Client: My target is a bacterial BPL/LPL catalytic domain-containing protein: MPWLFRDTGCRTGSYNMEYDESLAKTLLVSDHAFVVRVYGWHPPAISLGWHQDVSEIDIDAAATAGIDVVRRPTGGRAILHSDEVTYSVVMVASQKGVLSVYQSISEALTRGLRALGAPVVLEKSQPHFPSLYRSPSSVACFASAARYEIQISGRKLVGSAQRRYARPDGQEVVLQHGSILLGNDHLRIVDFMKHLDGDQRVRMREELREKTIDLSSALGRVVKSEEVILALRKGFEEAWGIVFSANGGQEAGETAAGRGAGIV

The starting binder is a nanobody: EVQLVESGGGLVQPGRSLTLSCAASGFTFSNYLMGWYRQAPGKQRELVAAIVDKYIKYADSVKGRFTISRDNAKNSIYLQMNSLRPEDTALYYCAAIDTFGSGKLYWGQGTQVTVSS

Backbone model:
Amino acid sequence: MPWLFRDTGCRTGSYNMEYDESLAKTLLVSDHAFVVRVYGWHPPAISLGWHQDVSEIDIDAAATAGIDVVRRPTGGRAILHSDEVTYSVVMVASQKGVLSVYQSISEALTRGLRALGAPVVLEKSQPHFPSLYRSPSSVACFASAARYEIQISGRKLVGSAQRRYARPDGQEVVLQHGSILLGNDHLRIVDFMKHLDGDQRVRMREELREKTIDLSSALGRVVKSEEVILALRKGFEEAWGIVFSANGGQEAGETAAGRGAGIV
Amino acid sequence: EVQLVESGGGLVQPGRSLTLSCAASGFTFSNYLMGWYRQAPGKQRELVAAIVDKYIKYADSVKGRFTISRDNAKNSIYLQMNSLRPEDTALYYCAAIDTFGSGKLYWGQGTQVTVSS
Repeated sequence: MPWLFRDTGCRTGSYNMEYDESLAKTLLVSDHAFVVRVYGWHPPAISLGWHQDVSEIDIDAAATAGIDVVRRPTGGRAILHSDEVTYSVVMVASQKGVLSVYQSISEALTRGLRALGAPVVLEKSQPHFPSLYRSPSSVACFASAARYEIQISGRKLVGSAQRRYARPDGQEVVLQHGSILLGNDHLRIVDFMKHLDGDQRVRMREELREKTIDLSSALGRVVKSEEVILALRKGFEEAWGIVFSANGGQEAGETAAGRGAGIV
Repeated sequence: EVQLVESGGGLVQPGRSLTLSCAASGFTFSNYLMGWYRQAPGKQRELVAAIVDKYIKYADSVKGRFTISRDNAKNSIYLQMNSLRPEDTALYYCAAIDTFGSGKLYWGQGTQVTVSS
């Protein structure tokens, strides 16, 4: 199976979410290459989870600060994307592969981050039972599903979410994307949350600061996106035993506009 | 409520053509993955063709002979079946998959295609 590694640079929030969704759509009916994409955000953007109520975000404050507000196809809470490397993986998997895909991506990310010198640990956690997931096929085992969280000293470094799309052949397209923090600008999200008083805002910022960590703080130096991107590419190659294709066949016109990349 | 109604089946001679239609209602048609499946007696239901936006997939056994198309204004998909063979004899089902929502698969009642002298 050919794999592509793509660095699309820093793009708007709309571009980034449309790109990830377009990659998934391409695989709904095709057997073309799977993609690992890395990207950034310019301007910074708040992404809302698929079911999250947009009224939780102070859109006027975000607009005044020059921050995009977008909805992502995956679940979870709002995240301010700024000083980070964002990754996405789009692939086809069987229905049995939900937890193993999450684990294998987390293991590849961990390998790349450790090669940078980051002392990451992969911690097992219990997933939520989101309404968008398929009906529970193992009702007696609701708590048996788990996902892995990438941490340094108990503080979250990588925030990830996964969405699955049914294929006509009974397999699924998996989209997983996540933020790898380079700095702490993500803490500013509290300034864009609706209905917080000043005390609540301070407490939320302190909680987020205590529960998260960024690579620059962990390594005691400024960590640049370019070095993280190289480390991630190698991490995927080594963990999965793959070699990313140079640039396989492409569908015409898919490389020029803000529409989904020509994965082909 | 999602409803899918197939039409256009019948008896045809080998080498001839037939067009199946599927009319859909109860959902935002343009957002769904649409497809045709078929089931011959004693066999598993198999994918024949699927379409989402501009992307199309065909089963290998029908490539070059069958064409799926989609008319969003009429909330319909079509299957143009050319160069029909006896092994194409089956009950043909329209299907819709709520790919970007629940992932639920919906079926029509089916229309019989019989290819025989």

Where does it sit?

Consultant: Against a target helix bearing Lys25, Leu28 and Val29, and a strand and loop running from Arg163 to Pro168. Numbering is sequential along each chain, with no antibody scheme. All structures and binding effects here are computed and would need confirming by experiment.

Client: Assume the binder has glutamate in place of Asp53 and alanine in place of Gly103. Is binding predicted to drop?

Consultant: Yes, it's predicted to drop sharply. Asp53, in CDR2, forms a salt bridge with target Lys25, while Gly103, in CDR3, grazes target Ala166. The variant has no reliable pose, and either edit could be responsible. The starting design remains the template, meaning the best so far.

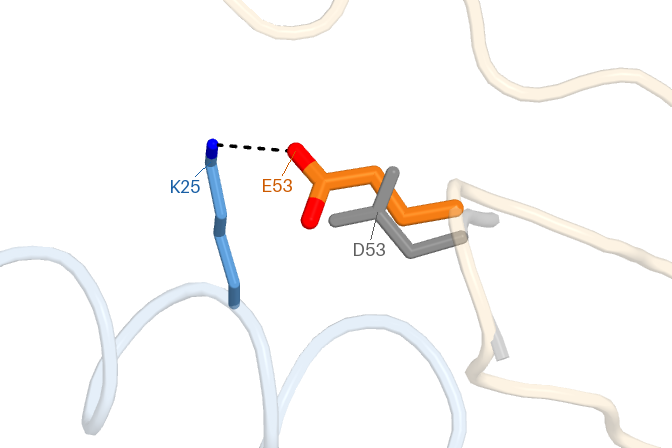
Glutamate (orange) in place of binder Asp53 (gray), with target Lys25 (blue). Only one of the repeated predictions is pictured each time, with dashes for its possible hydrogen bonds; only those that persist from model to model count as bonds in the text.

Client: Should asparagine in place of Leu33, with valine in place of Ile97, be considered a gain?

Consultant: No, the predicted loss is large. Leu33 in CDR1 and Ile97 in CDR3 both rest against target Pro168, and Leu33 also meets target Val29. The variant can't be placed confidently, but a polar amide and a shorter side chain probably cover that nonpolar surface poorly.

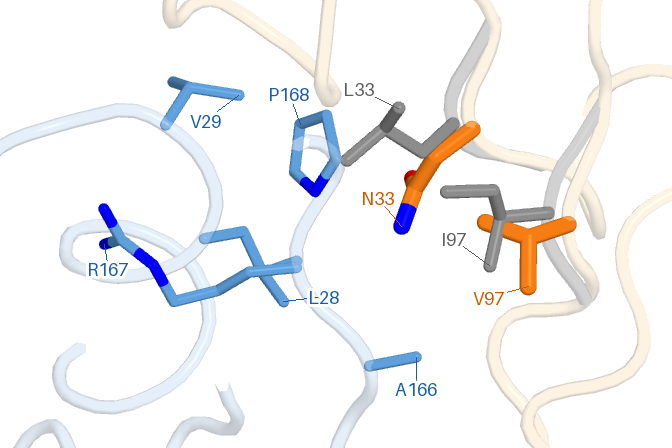
Asparagine in place of Leu33 and valine in place of Ile97, overlaid on the template's pose near target Val29 and Pro168.

Client: How does serine in place of Tyr55, with isoleucine in place of Lys57, compare with the template?

Consultant: Its predicted affinity falls far short. Both original CDR2 residues lean on target Val29, and Lys57 pairs with target Asp31, though it also lies near the target's positive Arg167. No dependable pose emerges. Losing the ring and the salt bridge may outweigh any relief from repulsion.

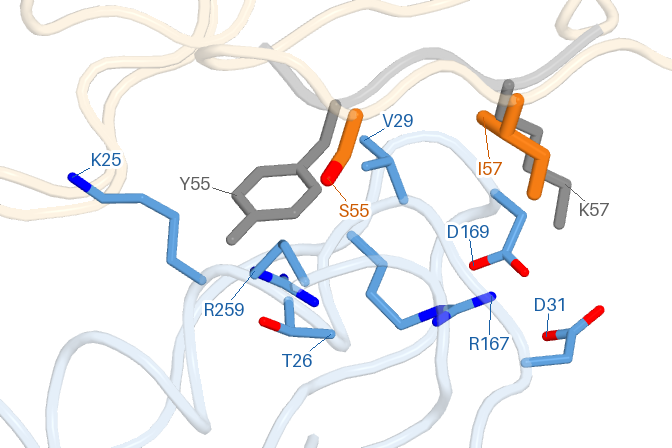
Serine in place of Tyr55 and isoleucine in place of Lys57, with target Val29, Asp31 and Arg167.

Client: Suppose we put tryptophan in place of Thr99. Is binding expected to fall?

Consultant: Yes, it's expected to fall steeply. This CDR3 threonine nestles against target Leu28 and Tyr165. The variant's placement is uncertain, but an indole may simply be too bulky there.

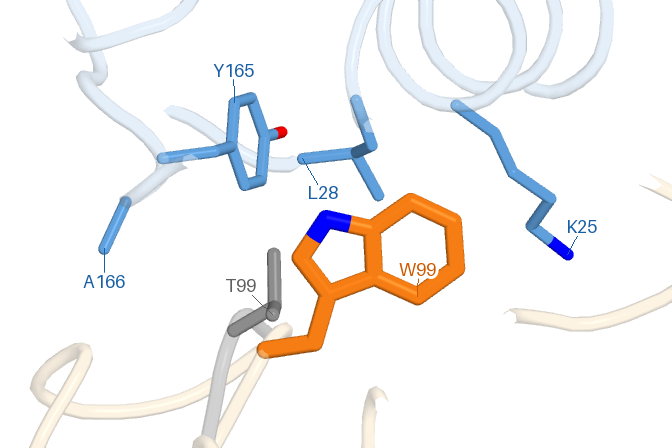
Tryptophan in place of Thr99, overlaid on the template's pose near target Leu28 and Tyr165.

Client: Does aspartate in place of Thr99 count as a gain?

Consultant: No, it loses heavily in predicted binding, again without a trustworthy pose. Aspartate would trade threonine's methyl group for a charge beside target Leu28 and Tyr165. Together, these two trials suggest a need for something small and uncharged.

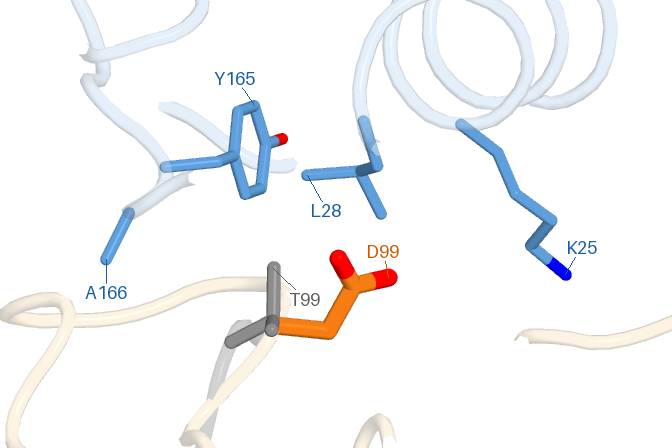
Aspartate in place of Thr99, overlaid on the template's pose near target Leu28 and Tyr165.

Client: How does valine in place of Ile97 compare on its own?

Consultant: It falls short of the template in predicted affinity. Valine is one carbon smaller and may reach target Pro168 less well, though the pose is unresolved. The loss is milder than when asparagine at 33 accompanies it, suggesting that the asparagine does its own harm.

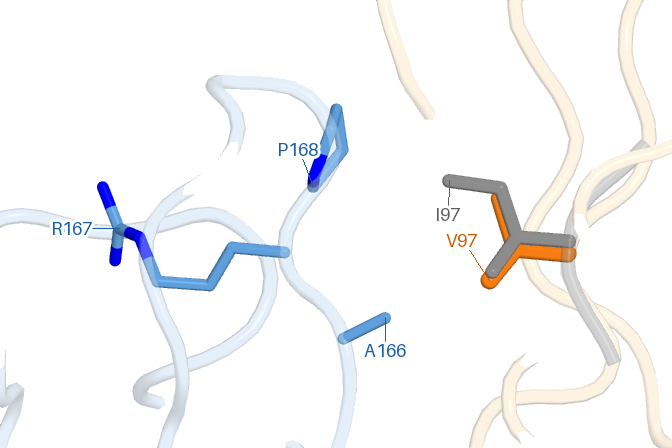
Valine in place of Ile97, with target Ala166, Arg167 and Pro168.

Client: Assume tryptophan in place of Leu33 and aspartate in place of Phe100. Is binding predicted to drop?

Consultant: No, it's predicted to rise, and both edits enter the template. Trp33 keeps leucine's contact with target Pro168, exchanges target Val29 for Leu28, and hydrogen-bonds to that residue's backbone, which a leucine side chain cannot do. In CDR3, Phe100 lies against target Lys25, Leu28 and Tyr165, with a backbone hydrogen bond to Arg163. Asp100 instead forms a salt bridge with that arginine.

The pose also shifts. Binder Tyr37, Leu47 and Ala50 leave target Pro168, while target Ala166 gains packing from binder Ile97 and a backbone-to-backbone hydrogen bond with binder Thr99. Neither edit can take the credit alone.

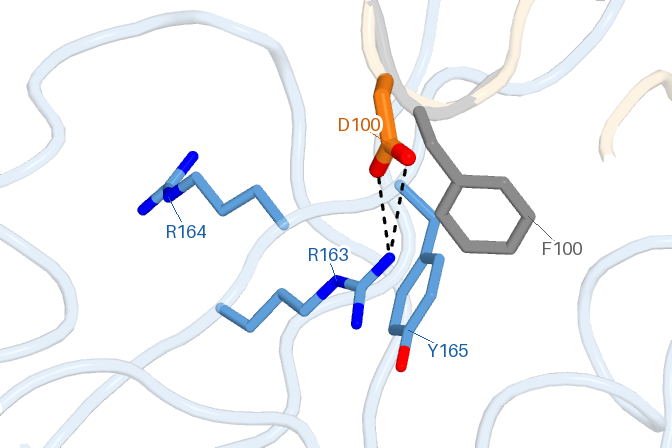
Aspartate in place of Phe100, with the old binder overlaid on the new pose near target Arg163, Arg164 and Tyr165.

Client: Should proline in place of Asp53 be considered a gain?

Consultant: No, modelled binding is far weaker. Proline cannot replace the salt bridge to target Lys25, and its ring may distort CDR2, although there's no convincing pose to confirm that.

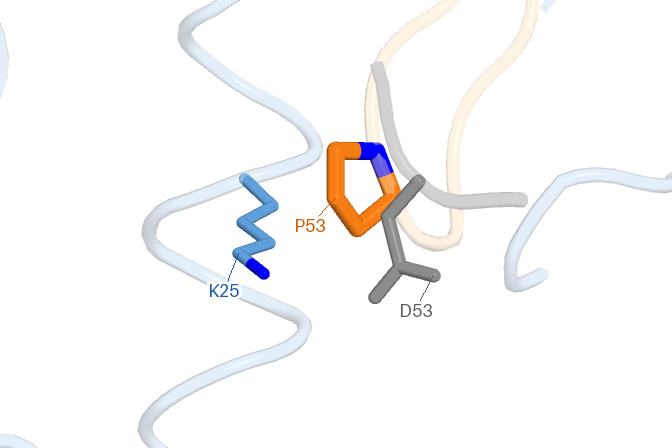
Proline in place of Asp53, overlaid on the template's pose near target Lys25.

Client: How does glutamate in place of Asp100, with isoleucine in place of Gly103, measure up?

Consultant: Far below the template in predicted affinity, with no settled pose. The longer acid may misalign the salt bridge to target Arg163, or isoleucine may crowd the loop near target Ala166. This trial can't separate the two.

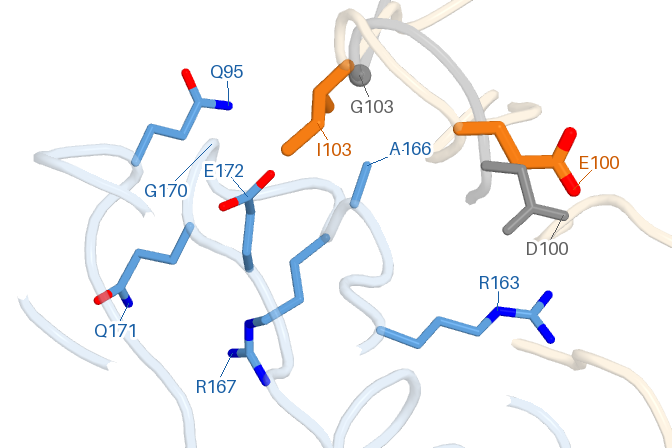
Glutamate in place of Asp100 and isoleucine in place of Gly103, overlaid on the template's pose near target Arg163 and Ala166.

Client: With isoleucine in place of Val52 and tyrosine in place of Ile56, is binding expected to weaken?

Consultant: No, it's expected to strengthen, and both CDR2 edits carry forward. Val52 touches target Leu28 and Val29, whereas Ile52 keeps only Leu28. Ile56 hardly reaches target Val29, whereas Tyr56 lies against Ala256 in the target's C-terminal stretch. The ring may supply useful new packing, but neither edit is tested alone.

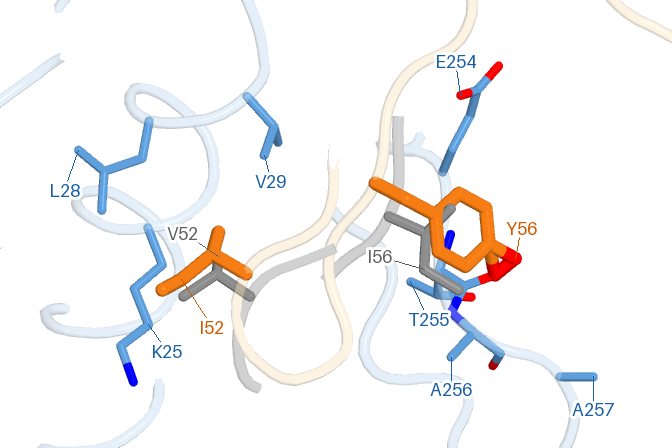
Isoleucine in place of Val52 and tyrosine in place of Ile56, with target Leu28, Val29 and Ala256.

Client: Is methionine in place of Lys54 a gain-of-binding edit?

Consultant: No, it brings a large predicted loss. Lys54, in CDR2, only brushes target Ala256 and Ala261. With methionine the pose moves, and binder Met54 and Tyr55 both meet target Arg259. Those added contacts don't explain the loss; the shift or the missing charge might.

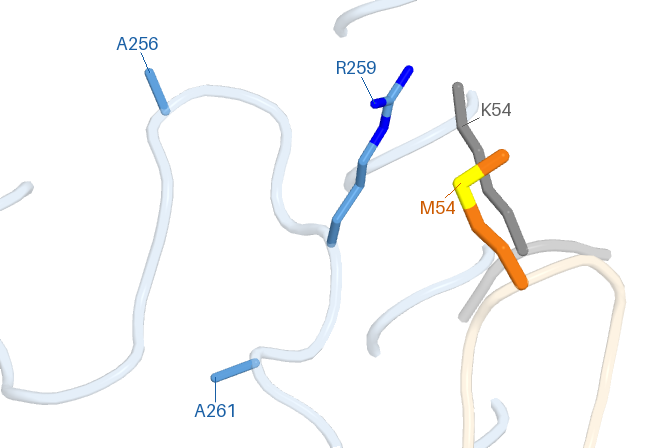
Methionine in place of Lys54, with target Ala256, Arg259 and Ala261.

Client: Where does methionine in place of Tyr55, with phenylalanine in place of Ile97, stand against the template?

Consultant: Its predicted affinity is lower. Met55 keeps tyrosine's current contacts, target Ser22 and Lys25, and adds Thr26 and Ala261. Phe97 adds target Arg167 to Ala166 and Pro168. Binder Asp53 gains packing against target Lys25, but binder Thr99 loses target Tyr165. Touching more residues need not mean fitting better.

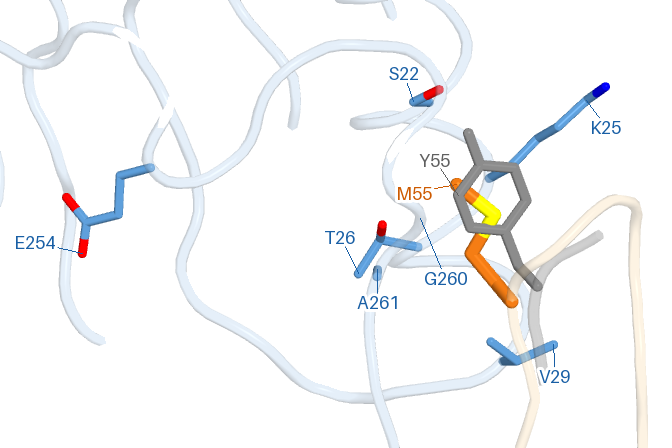
Methionine in place of Tyr55, with target Ser22, Lys25, Thr26 and Ala261.

Client: Assume serine in place of Tyr58. Is binding predicted to drop?

Consultant: No, it's predicted to rise greatly, and Ser58 joins the template. Neither side chain at this CDR2 position keeps steady contact with the target, though binder Ala50 now meets target Val29. Removing the ring may let neighbouring residues settle, but the contacts don't account for so large a gain.

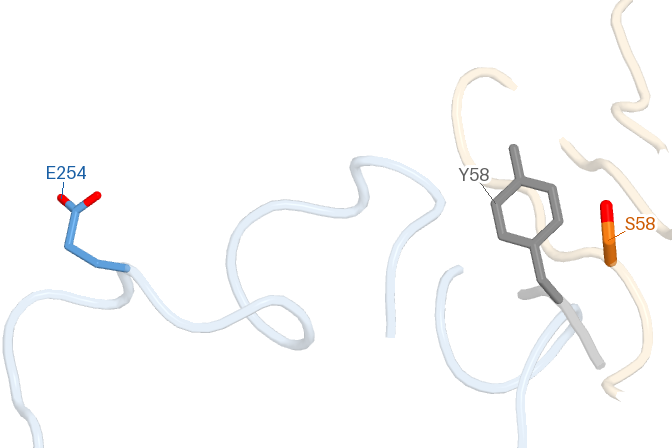
Serine in place of Tyr58, with target Glu254.

Client: Should isoleucine in place of Leu105 be considered a gain?

Consultant: No, predicted binding is about level, so leucine stays. Either isomer at this CDR3 position rests against target Pro168, which may explain the tie. Binder Ile97 also picks up that proline, with no evident benefit.

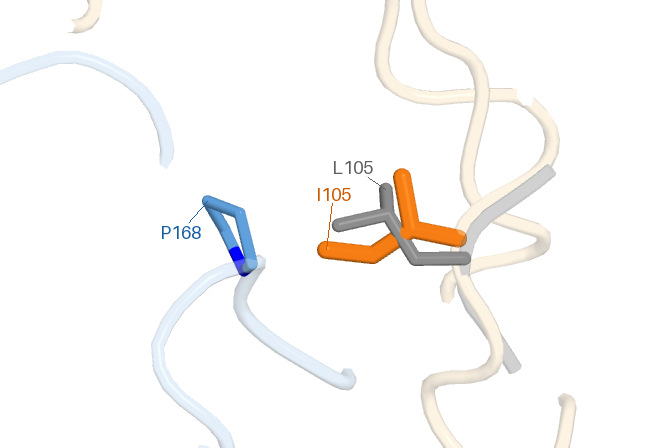
Isoleucine in place of Leu105, with target Pro168.

Client: Which design is best overall?

Consultant: The one carrying Trp33, Ile52, Tyr56, Ser58 and Asp100, with a confidently modelled interface and far better predicted binding than the start: EVQLVESGGGLVQPGRSLTLSCAASGFTFSNYWMGWYRQAPGKQRELVAAIIDKYYKSADSVKGRFTISRDNAKNSIYLQMNSLRPEDTALYYCAAIDTDGSGKLYWGQGTQVTVSS

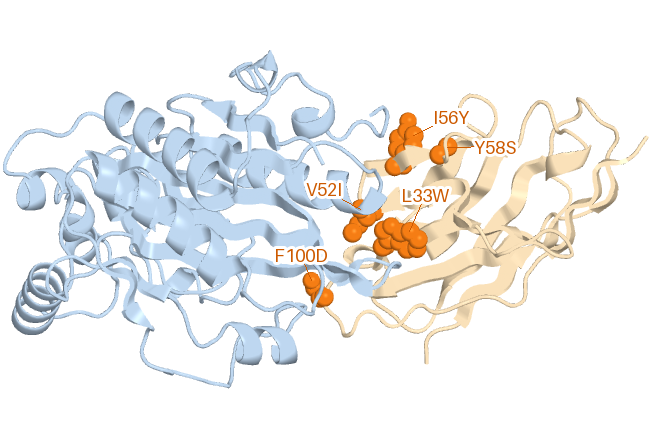
The final complex, with the target pale blue, the binder pale orange and side chains that differ from the start as orange spheres.

Client: What does this target want from a binder?

Consultant: The predictions favor a largely nonpolar core flanked by acids. Binder Trp33, Ile52 and Thr99 cover target Leu28, while binder Ala50, Ile97 and Leu105 meet target Val29, Ala166 and Pro168 respectively. Trp33 and Thr99 also hydrogen-bond to the target's backbone. Binder Asp53 and Asp100 pair with target Lys25 and Arg163. The binder's aromatic Tyr55 and Tyr56, along with Lys57, reach the target's C-terminal tail, and serine is favored over tyrosine at 58.

They argue against a bulky or acidic residue at binder position 99, valine at 97, proline at 53 and methionine at 54. Lengthening either aspartate, enlarging Gly103, replacing Tyr55 or Lys57, and putting asparagine at 33 also look risky, though that evidence comes only from paired edits.